A helical minibinder against an HPt domain

A surface that mixes hydrocarbon with charge asks two things of a partner: nonpolar side chains must fit together, and polar groups taken out of water must find new interactions. The target, an HPt domain-containing protein from unclassified Bdellovibrionales, posed this problem with helices bearing leucine, valine and phenylalanine alongside amide, hydroxyl and charged groups. All structures and binding changes described here were computed, not observed.

Target sequence: MNAPIGVDADILDGFRKESTQLLQELSKIVEKIESSHDSFPSGCLTDFSQKIDRIMGTAKTIATMSPEHVGLKRIGDLAAVCKAVGYKAAEKKATNLLPLFAAFWTDAIEVIQNLIDALDDADKTNQIFNSFSSVLQSRLQWLAKKVR

Starting sequence of the 94-residue binder: DTDRFLDLMDDAFTAIDAQDADRFSGLMNEGFPTMRRIIRASPISDEHRAESLREVDEVQALNEKAEKEPDPWGGGLAALLLLILVVFDVIDDN

Here is the predicted structure of the unmutated complex.
Amino acid sequence: MNAPIGVDADILDGFRKESTQLLQELSKIVEKIESSHDSFPSGCLTDFSQKIDRIMGTAKTIATMSPEHVGLKRIGDLAAVCKAVGYKAAEKKATNLLPLFAAFWTDAIEVIQNLIDALDDADKTNQIFNSFSSVLQSRLQWLAKKVR
Amino acid sequence: DTDRFLDLMDDAFTAIDAQDADRFSGLMNEGFPTMRRIIRASPISDEHRAESLREVDEVQALNEKAEKEPDPWGGGLAALLLLILVVFDVIDDN
Repeated sequence: MNAPIGVDADILDGFRKESTQLLQELSKIVEKIESSHDSFPSGCLTDFSQKIDRIMGTAKTIATMSPEHVGLKRIGDLAAVCKAVGYKAAEKKATNLLPLFAAFWTDAIEVIQNLIDALDDADKTNQIFNSFSSVLQSRLQWLAKKVR
Repeated sequence: DTDRFLDLMDDAFTAIDAQDADRFSGLMNEGFPTMRRIIRASPISDEHRAESLREVDEVQALNEKAEKEPDPWGGGLAALLLLILVVFDVIDDN
């Protein structure tokens, strides 16, 4: 990293700690959603949305102090994607698609955690984001085989 | 059309990896009409069809918004994923 012009280290450390805890809670919620076979887990989806929104909002708020911070931007972007997928899941109430949503959220939670761990390293941040695209491509290829 | 759509979306992931914004945009712009053809031809209820077409419109708007940003990749990925989810919702209901 070059000279620090961006975010106060104490603010970033607080964000890392809070977001890591939220991601652990999100992982547990996704496990509960994944095991929901007979009824649509509306309460779990609400809880998921509240927690992912907290990560998204905090990342975006800190980013107003450093708009060039790639890591905060990517965390905010991925949290927003997770939230958008969650809204679609809640709207459709499609229990049969929940395993697909859960697989996506599991991957995304892992990537967001990796981005949090790499906040100080823009090159590593870009590598992590690009590898996530490759992981999702592999999942699409697997799903395409099943549709065949 | 389903095989073509899935190939377009696979290529769109490759375009993200290559950081090729023009190619990504072209692939997504071919993806939206292909998806609409799939939805219109699918043996789903009229209500499901109308909902799915509205969803494609929403995703297309999100993609267009992302294209205007200096860093389009977060929004572009969101649009790509949401569009893929629409197709599996339509196909899986068959």

The binder's first helix laid F13 against target L136, Q137 and L140, while its D10 and T14 hydrogen-bonded to Q137. Its fourth helix set L77, L81, I84, L85 and F88 along the nonpolar surface, and acidic binder residues paired with target R74, K88 and K92. Each mutant was made from, and compared with, the best design so far, called the working design.

The D17→R variant of the binder was predicted to gain a great deal of affinity. The aspartate, in the first helix, had only grazed target N130, S133 and S134. Arginine lay against N130 and S134 and hydrogen-bonded to S133, S134 and Q137, suggesting that its length let it engage a polar patch that aspartate scarcely reached. This mutant became the working design.

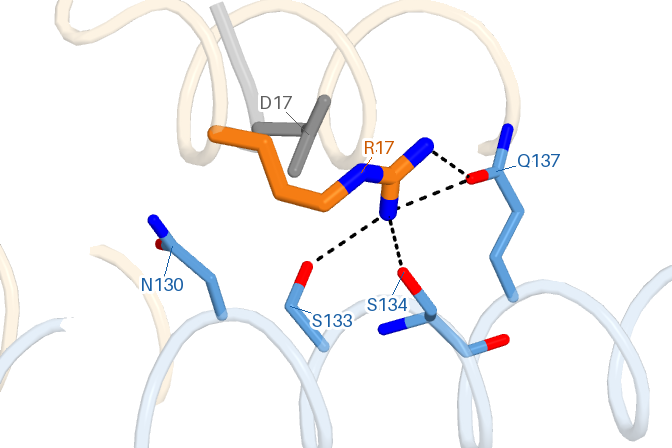
D17→R beside target N130, S133, S134 and Q137, with the old side chain gray, the new one orange and target residues blue. The close-ups each come from a single predicted structure, whose polar contacts are dashed; the discussion ignores those that don't recur across predictions.

Binding with F88→I improved in the prediction. In the fourth helix, phenylalanine had touched target L140 and L143, whereas isoleucine met L97, L100 and L143. Binder L85 also gained contact with target V85. The branched side chain probably fitted among these leucines better than a flat ring, and the mutation was kept.

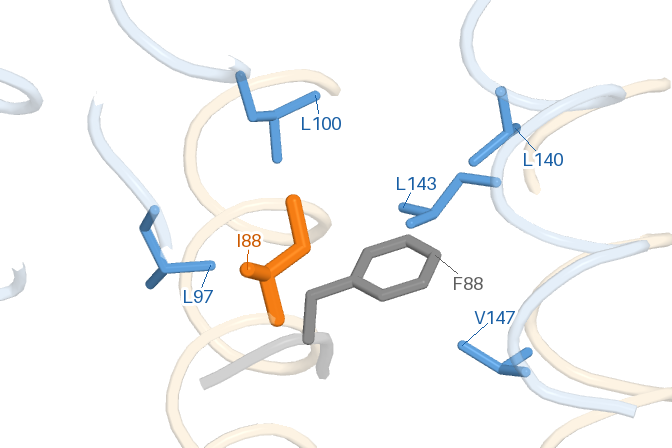
F88→I among target L97, L100, L140, L143 and V147.

With D92→W, the binder was expected to bind about as well as before. Near the end of the fourth helix, aspartate had hydrogen-bonded to target N96 and touched L97. Tryptophan gave up that bond but covered L97, L143 and V147, so the added burial may have just offset the polar loss. The working design retained D92.

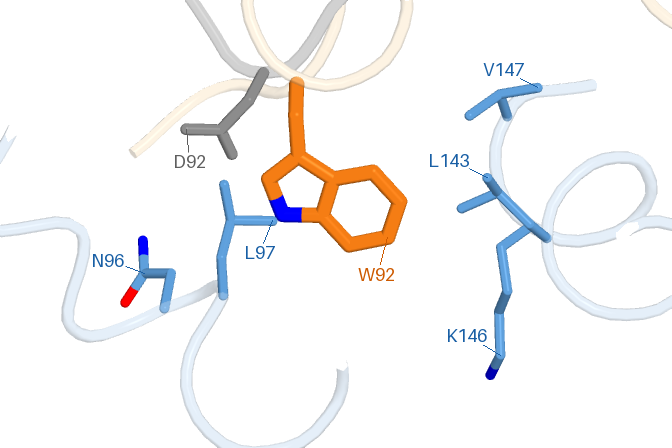
D92→W near target N96, L97, L143 and V147.

The variant combining L6→W, F13→E and H48→Y lost much of its predicted affinity. Binder L6 had rested on target A144, F13 on S133, L136, Q137 and L140, and H48, in the third helix, had brushed target K92. The mutant could not be placed reliably, so its contacts were unknown. A carboxylate facing leucines was a plausible liability, but its effect could not be separated from the others. None was kept.

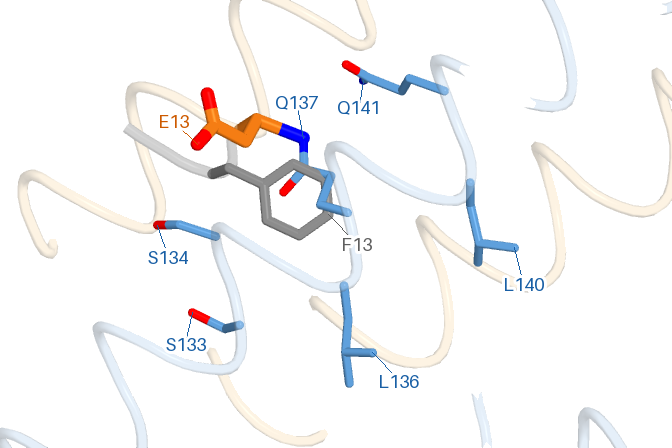
F13→E with target S133, L136, Q137 and L140.

Modelled binding with M9→F worsened sharply. This first-helix methionine had hardly reached target L140, and phenylalanine made fuller contact. However, binder D10 no longer packed against target Q137, nor binder R17 against target N130. The rigid ring may have gained its contact by disturbing the rest of the helix, and M9 stayed.

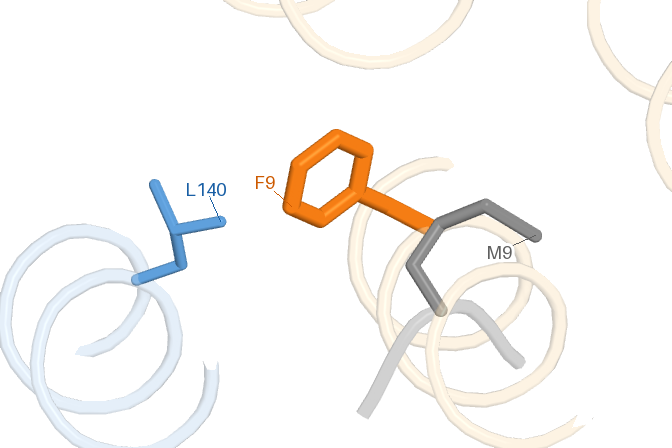
M9→F beside target L140.

With I16→F, L81→V and D92→A together, the binder was predicted to bind less avidly. F16 added target S133 to the existing contact with F129. Binder L81 had spanned target V81, F104 and L136, but valine reached only F104, and alanine at 92 lost target N96 and L97. Shortening the fourth-helix side chains probably outweighed any benefit from the ring, and the set was dropped.

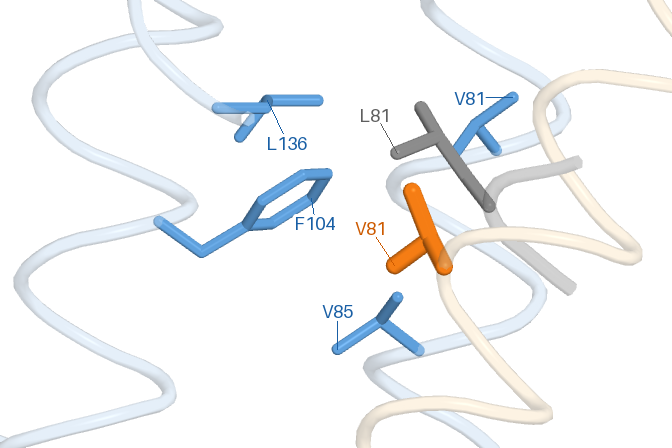
Binder L81→V among target V81, V85, F104 and L136.

The I16→V variant lost affinity in the calculation. Both side chains lay against target F129 from the first helix, so the contacts did not explain the difference. Removing a methylene group may have loosened local packing. The working design kept isoleucine.

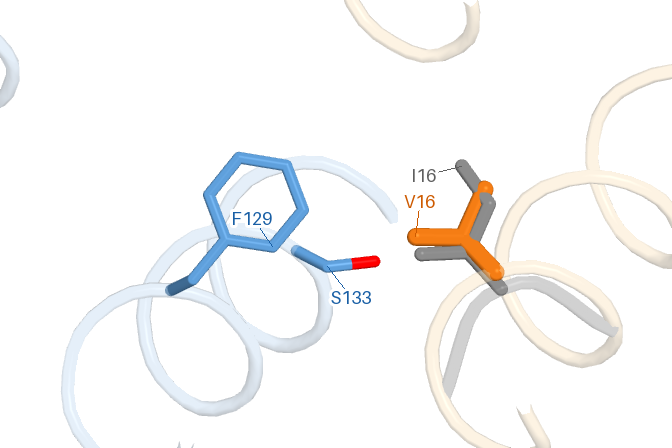
I16→V near target F129 and S133.

Binding with R17→I was predicted to worsen greatly. Isoleucine touched target S133 and Q137 but could not replace the arginine's hydrogen bonds. The binder also shifted on the target, and its D10 lost both packing and hydrogen bonding to Q137. The cost therefore seemed to extend beyond the mutated residue to the seating of the first helix. The mutation was set aside.

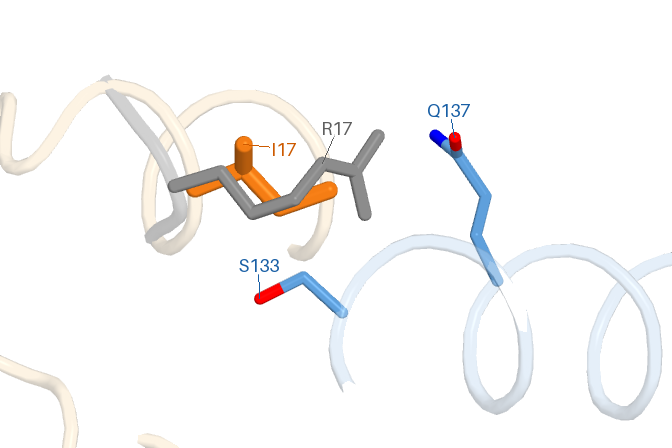
R17→I beside target S133 and Q137, with the old binder superimposed on the new pose.

With E69→V, A78→W and L85→W, the binder was expected to hold the target far less avidly. Valine removed a salt bridge from the binder's loop to target K73. In the fourth helix, W78 pressed on target D77, L78 and V81, where alanine had made little contact, and W85 exchanged target V85 and K88 for L100 while keeping F101. Binder R17 lost its hydrogen bonds to target S133 and S134, perhaps because the bulky rings altered the fit. All three were discarded.

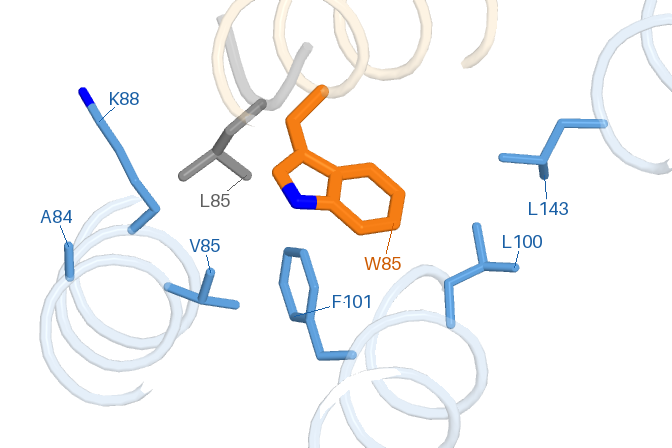
L85→W among target V85, K88, L100 and F101.

The variant carrying F13→Y, D71→F and I84→M suffered a large loss of computed affinity. It added a hydroxyl to the ring facing target L136 and L140, removed the loop carboxylate paired with target R74, and put a more flexible chain where isoleucine had met L140. No dependable arrangement of the complex emerged, leaving the cause unresolved and the working design unchanged.

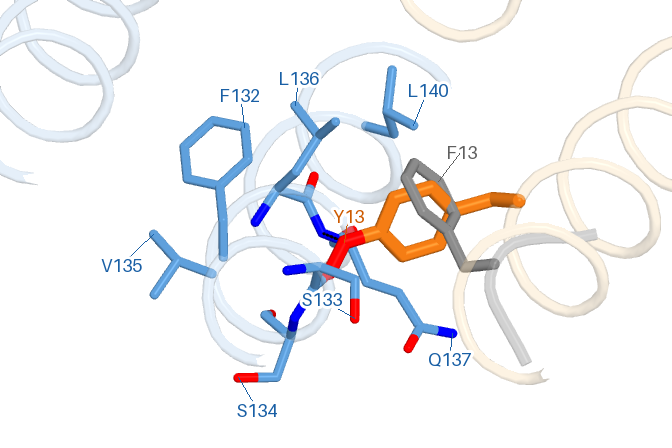
F13→Y with target S133, L136, Q137 and L140.

Predicted binding with G74→K deteriorated severely. This glycine, early in the fourth helix, had lain just within reach of target K73, R74, D77 and F129. The mutant's position on the target was uncertain, but lysine probably lacked room there and would have brought positive charge toward K73 and R74. Glycine was retained.

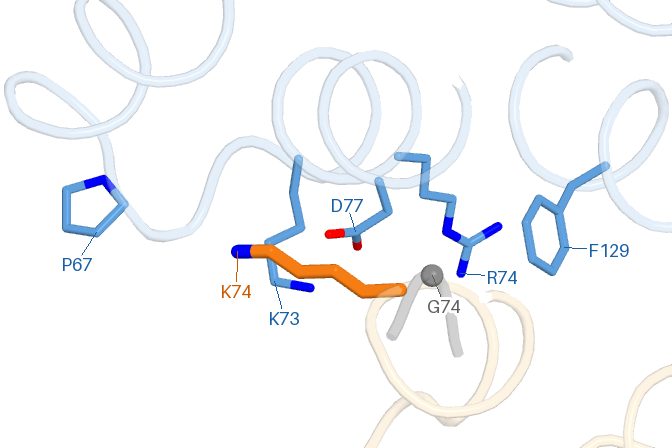
G74→K near target K73, R74, D77 and F129, with the mutant superimposed on the earlier design's pose.

With F13→V, L77→Y and I84→K, the modelled binder bound much less avidly. Valine lost the ring's contacts with target L136 and L140. Tyrosine kept target F129 and L136 and hydrogen-bonded to the backbone of S133 and Q137, while lysine left target L140 to bond with Q137 and Q141. The new hydrogen bonds apparently did not repay the lost nonpolar packing, as often happens when polar groups must first shed water. The mutant was not carried forward.

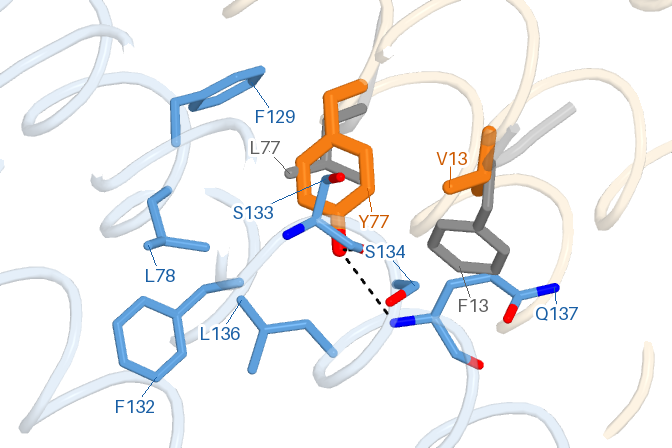
L77→Y and F13→V with target F129, S133, L136 and Q137.

The D71→S, L77→I and D92→P variant was computed to lose affinity heavily. Serine gave up contact with target V70 and the salt bridge to R74, isoleucine kept target F129 but lost L136, and proline no longer engaged target N96 or L97. Proline may also have distorted the end of the helix. Since every mutation removed something, none could be blamed alone, and none was adopted.

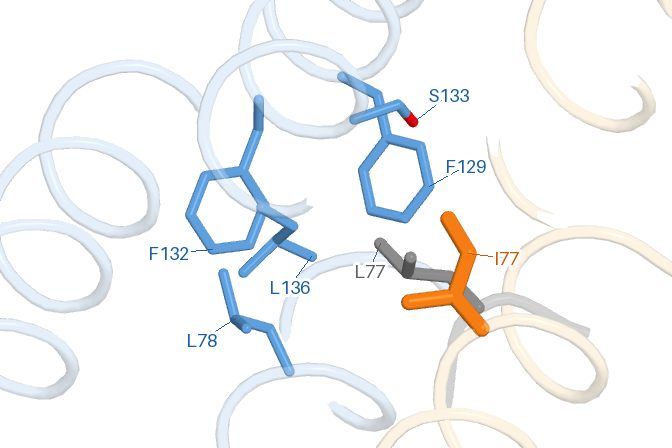
L77→I near target F129, F132 and L136.

Binding with R17→L, V87→F and D92→F was predicted to improve. Leucine lost the arginine's hydrogen bonds but still lay against target N130 and S134, which isoleucine had not done. F87, in the fourth helix, made no lasting target contact. F92 covered target L97, L143 and V147 and held N96 through a backbone hydrogen bond, although binder I91 lost its contact with V147.

Burial at 92 with a polar link preserved was a reasonable explanation, but tryptophan had covered the same residues without benefit, and no mutant isolated any of these three mutations. In this combination, at least, side-chain hydrogen bonds from position 17 were dispensable. The triple mutant became the working design.

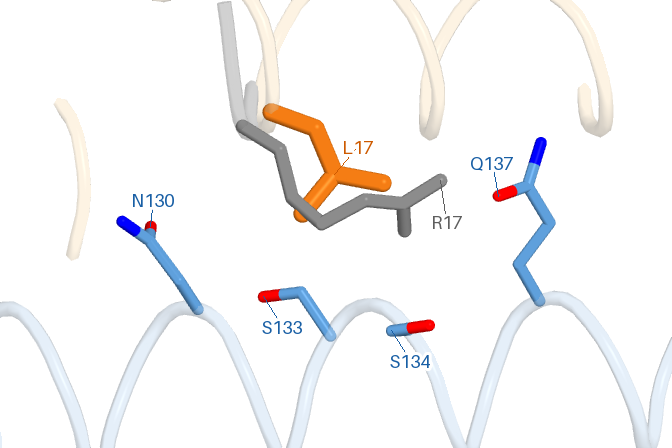
R17→L beside target N130, S133, S134 and Q137.

With D3→E, F13→E and F92→L, the binder was expected to bind far more weakly. In the first helix, E3 kept the salt bridge to target R148 but no longer packed against it, and E13 retained target Q137 while losing L136 and L140. L92 lost target L143 and the bond to N96. Removing both rings probably left too much nonpolar surface uncovered, and the working design stood.

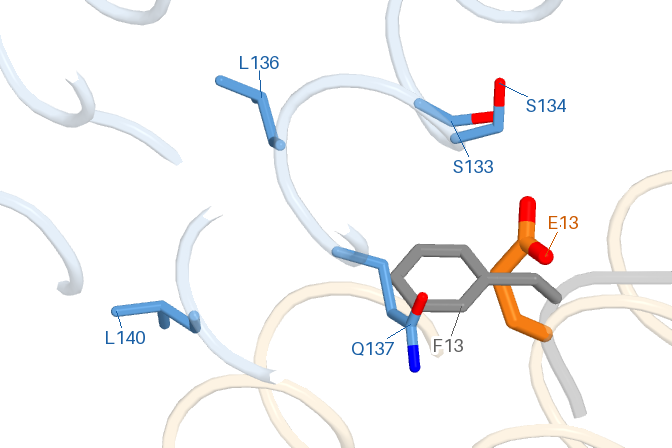
F13→E near target L136, Q137 and L140.

The P70→N variant showed a steep fall in predicted affinity. Neither residue made a persistent target contact from this loop position, but the neighbors changed. Binder E69, D71 and W73 lost their packing against target K73, V70 and F129, respectively, and D71 paired with target K73 while approaching the like charge of D77. Proline, which restricts the backbone, had probably held the loop in shape, and it was kept.

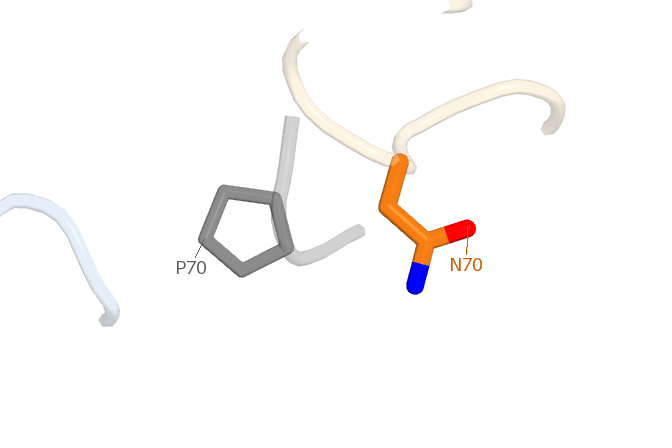
P70→N with the old binder superimposed on the new pose and no target residue near enough to draw.

Computed binding with M9→I worsened greatly. Isoleucine made firmer contact with target L140 than methionine had, but binder I84 lost that same leucine and binder L82 lost target V81. As with phenylalanine, a closer contact here came with losses elsewhere, suggesting that flexible methionine better accommodated the surrounding packing. The mutation was not kept.

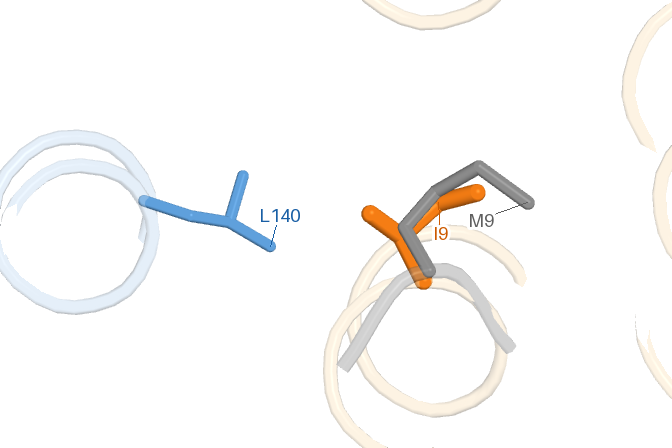
M9→I beside target L140.

The best design overall was thus the R17→L, V87→F and D92→F mutant, which also carried F88→I. It was predicted to bind far better than the starting design, with a confidently modelled interface.

Final sequence: DTDRFLDLMDDAFTAILAQDADRFSGLMNEGFPTMRRIIRASPISDEHRAESLREVDEVQALNEKAEKEPDPWGGGLAALLLLILVFIDVIFDN

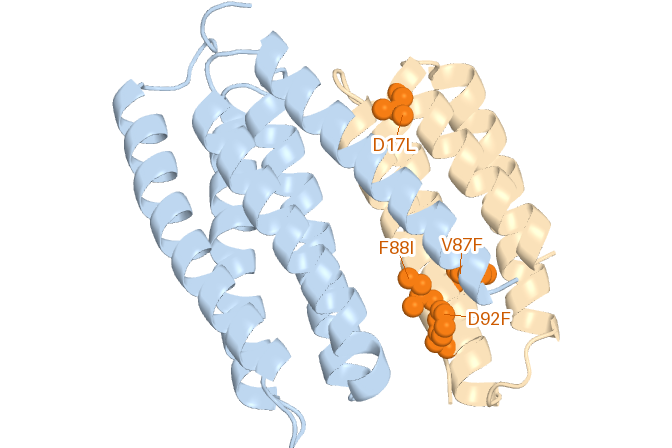
The final complex, with the target pale blue, the binder pale orange and side chains that differ from the start as orange spheres.

For this target, the predictions favored a closely fitted nonpolar center. Binder F13 covered target L136 and L140, and binder L77, L81, I84 and L85 formed an aliphatic ridge beside it. Isoleucine was preferred to phenylalanine at binder position 88 and to valine at 16, while 92 accepted an aromatic ring over target L97, L143 and V147. Position 17 did best with a side chain that lay against target N130 and S134, either arginine or, alongside F87 and F92, leucine. Around this center, binder D10 and T14 hydrogen-bonded to target Q137, and binder carboxylates met target K73, R74, K88, K92 and R148.

The predictions disfavored isoleucine at 17 and the replacements tried for binder M9, P70 and G74, although those three residues scarcely touched the target. They also disfavored combinations that replaced F13, removed the loop's salt bridges, or shortened, enlarged or charged the aliphatic ridge. Added contacts generally brought no predicted benefit when established ones were lost elsewhere along the interface.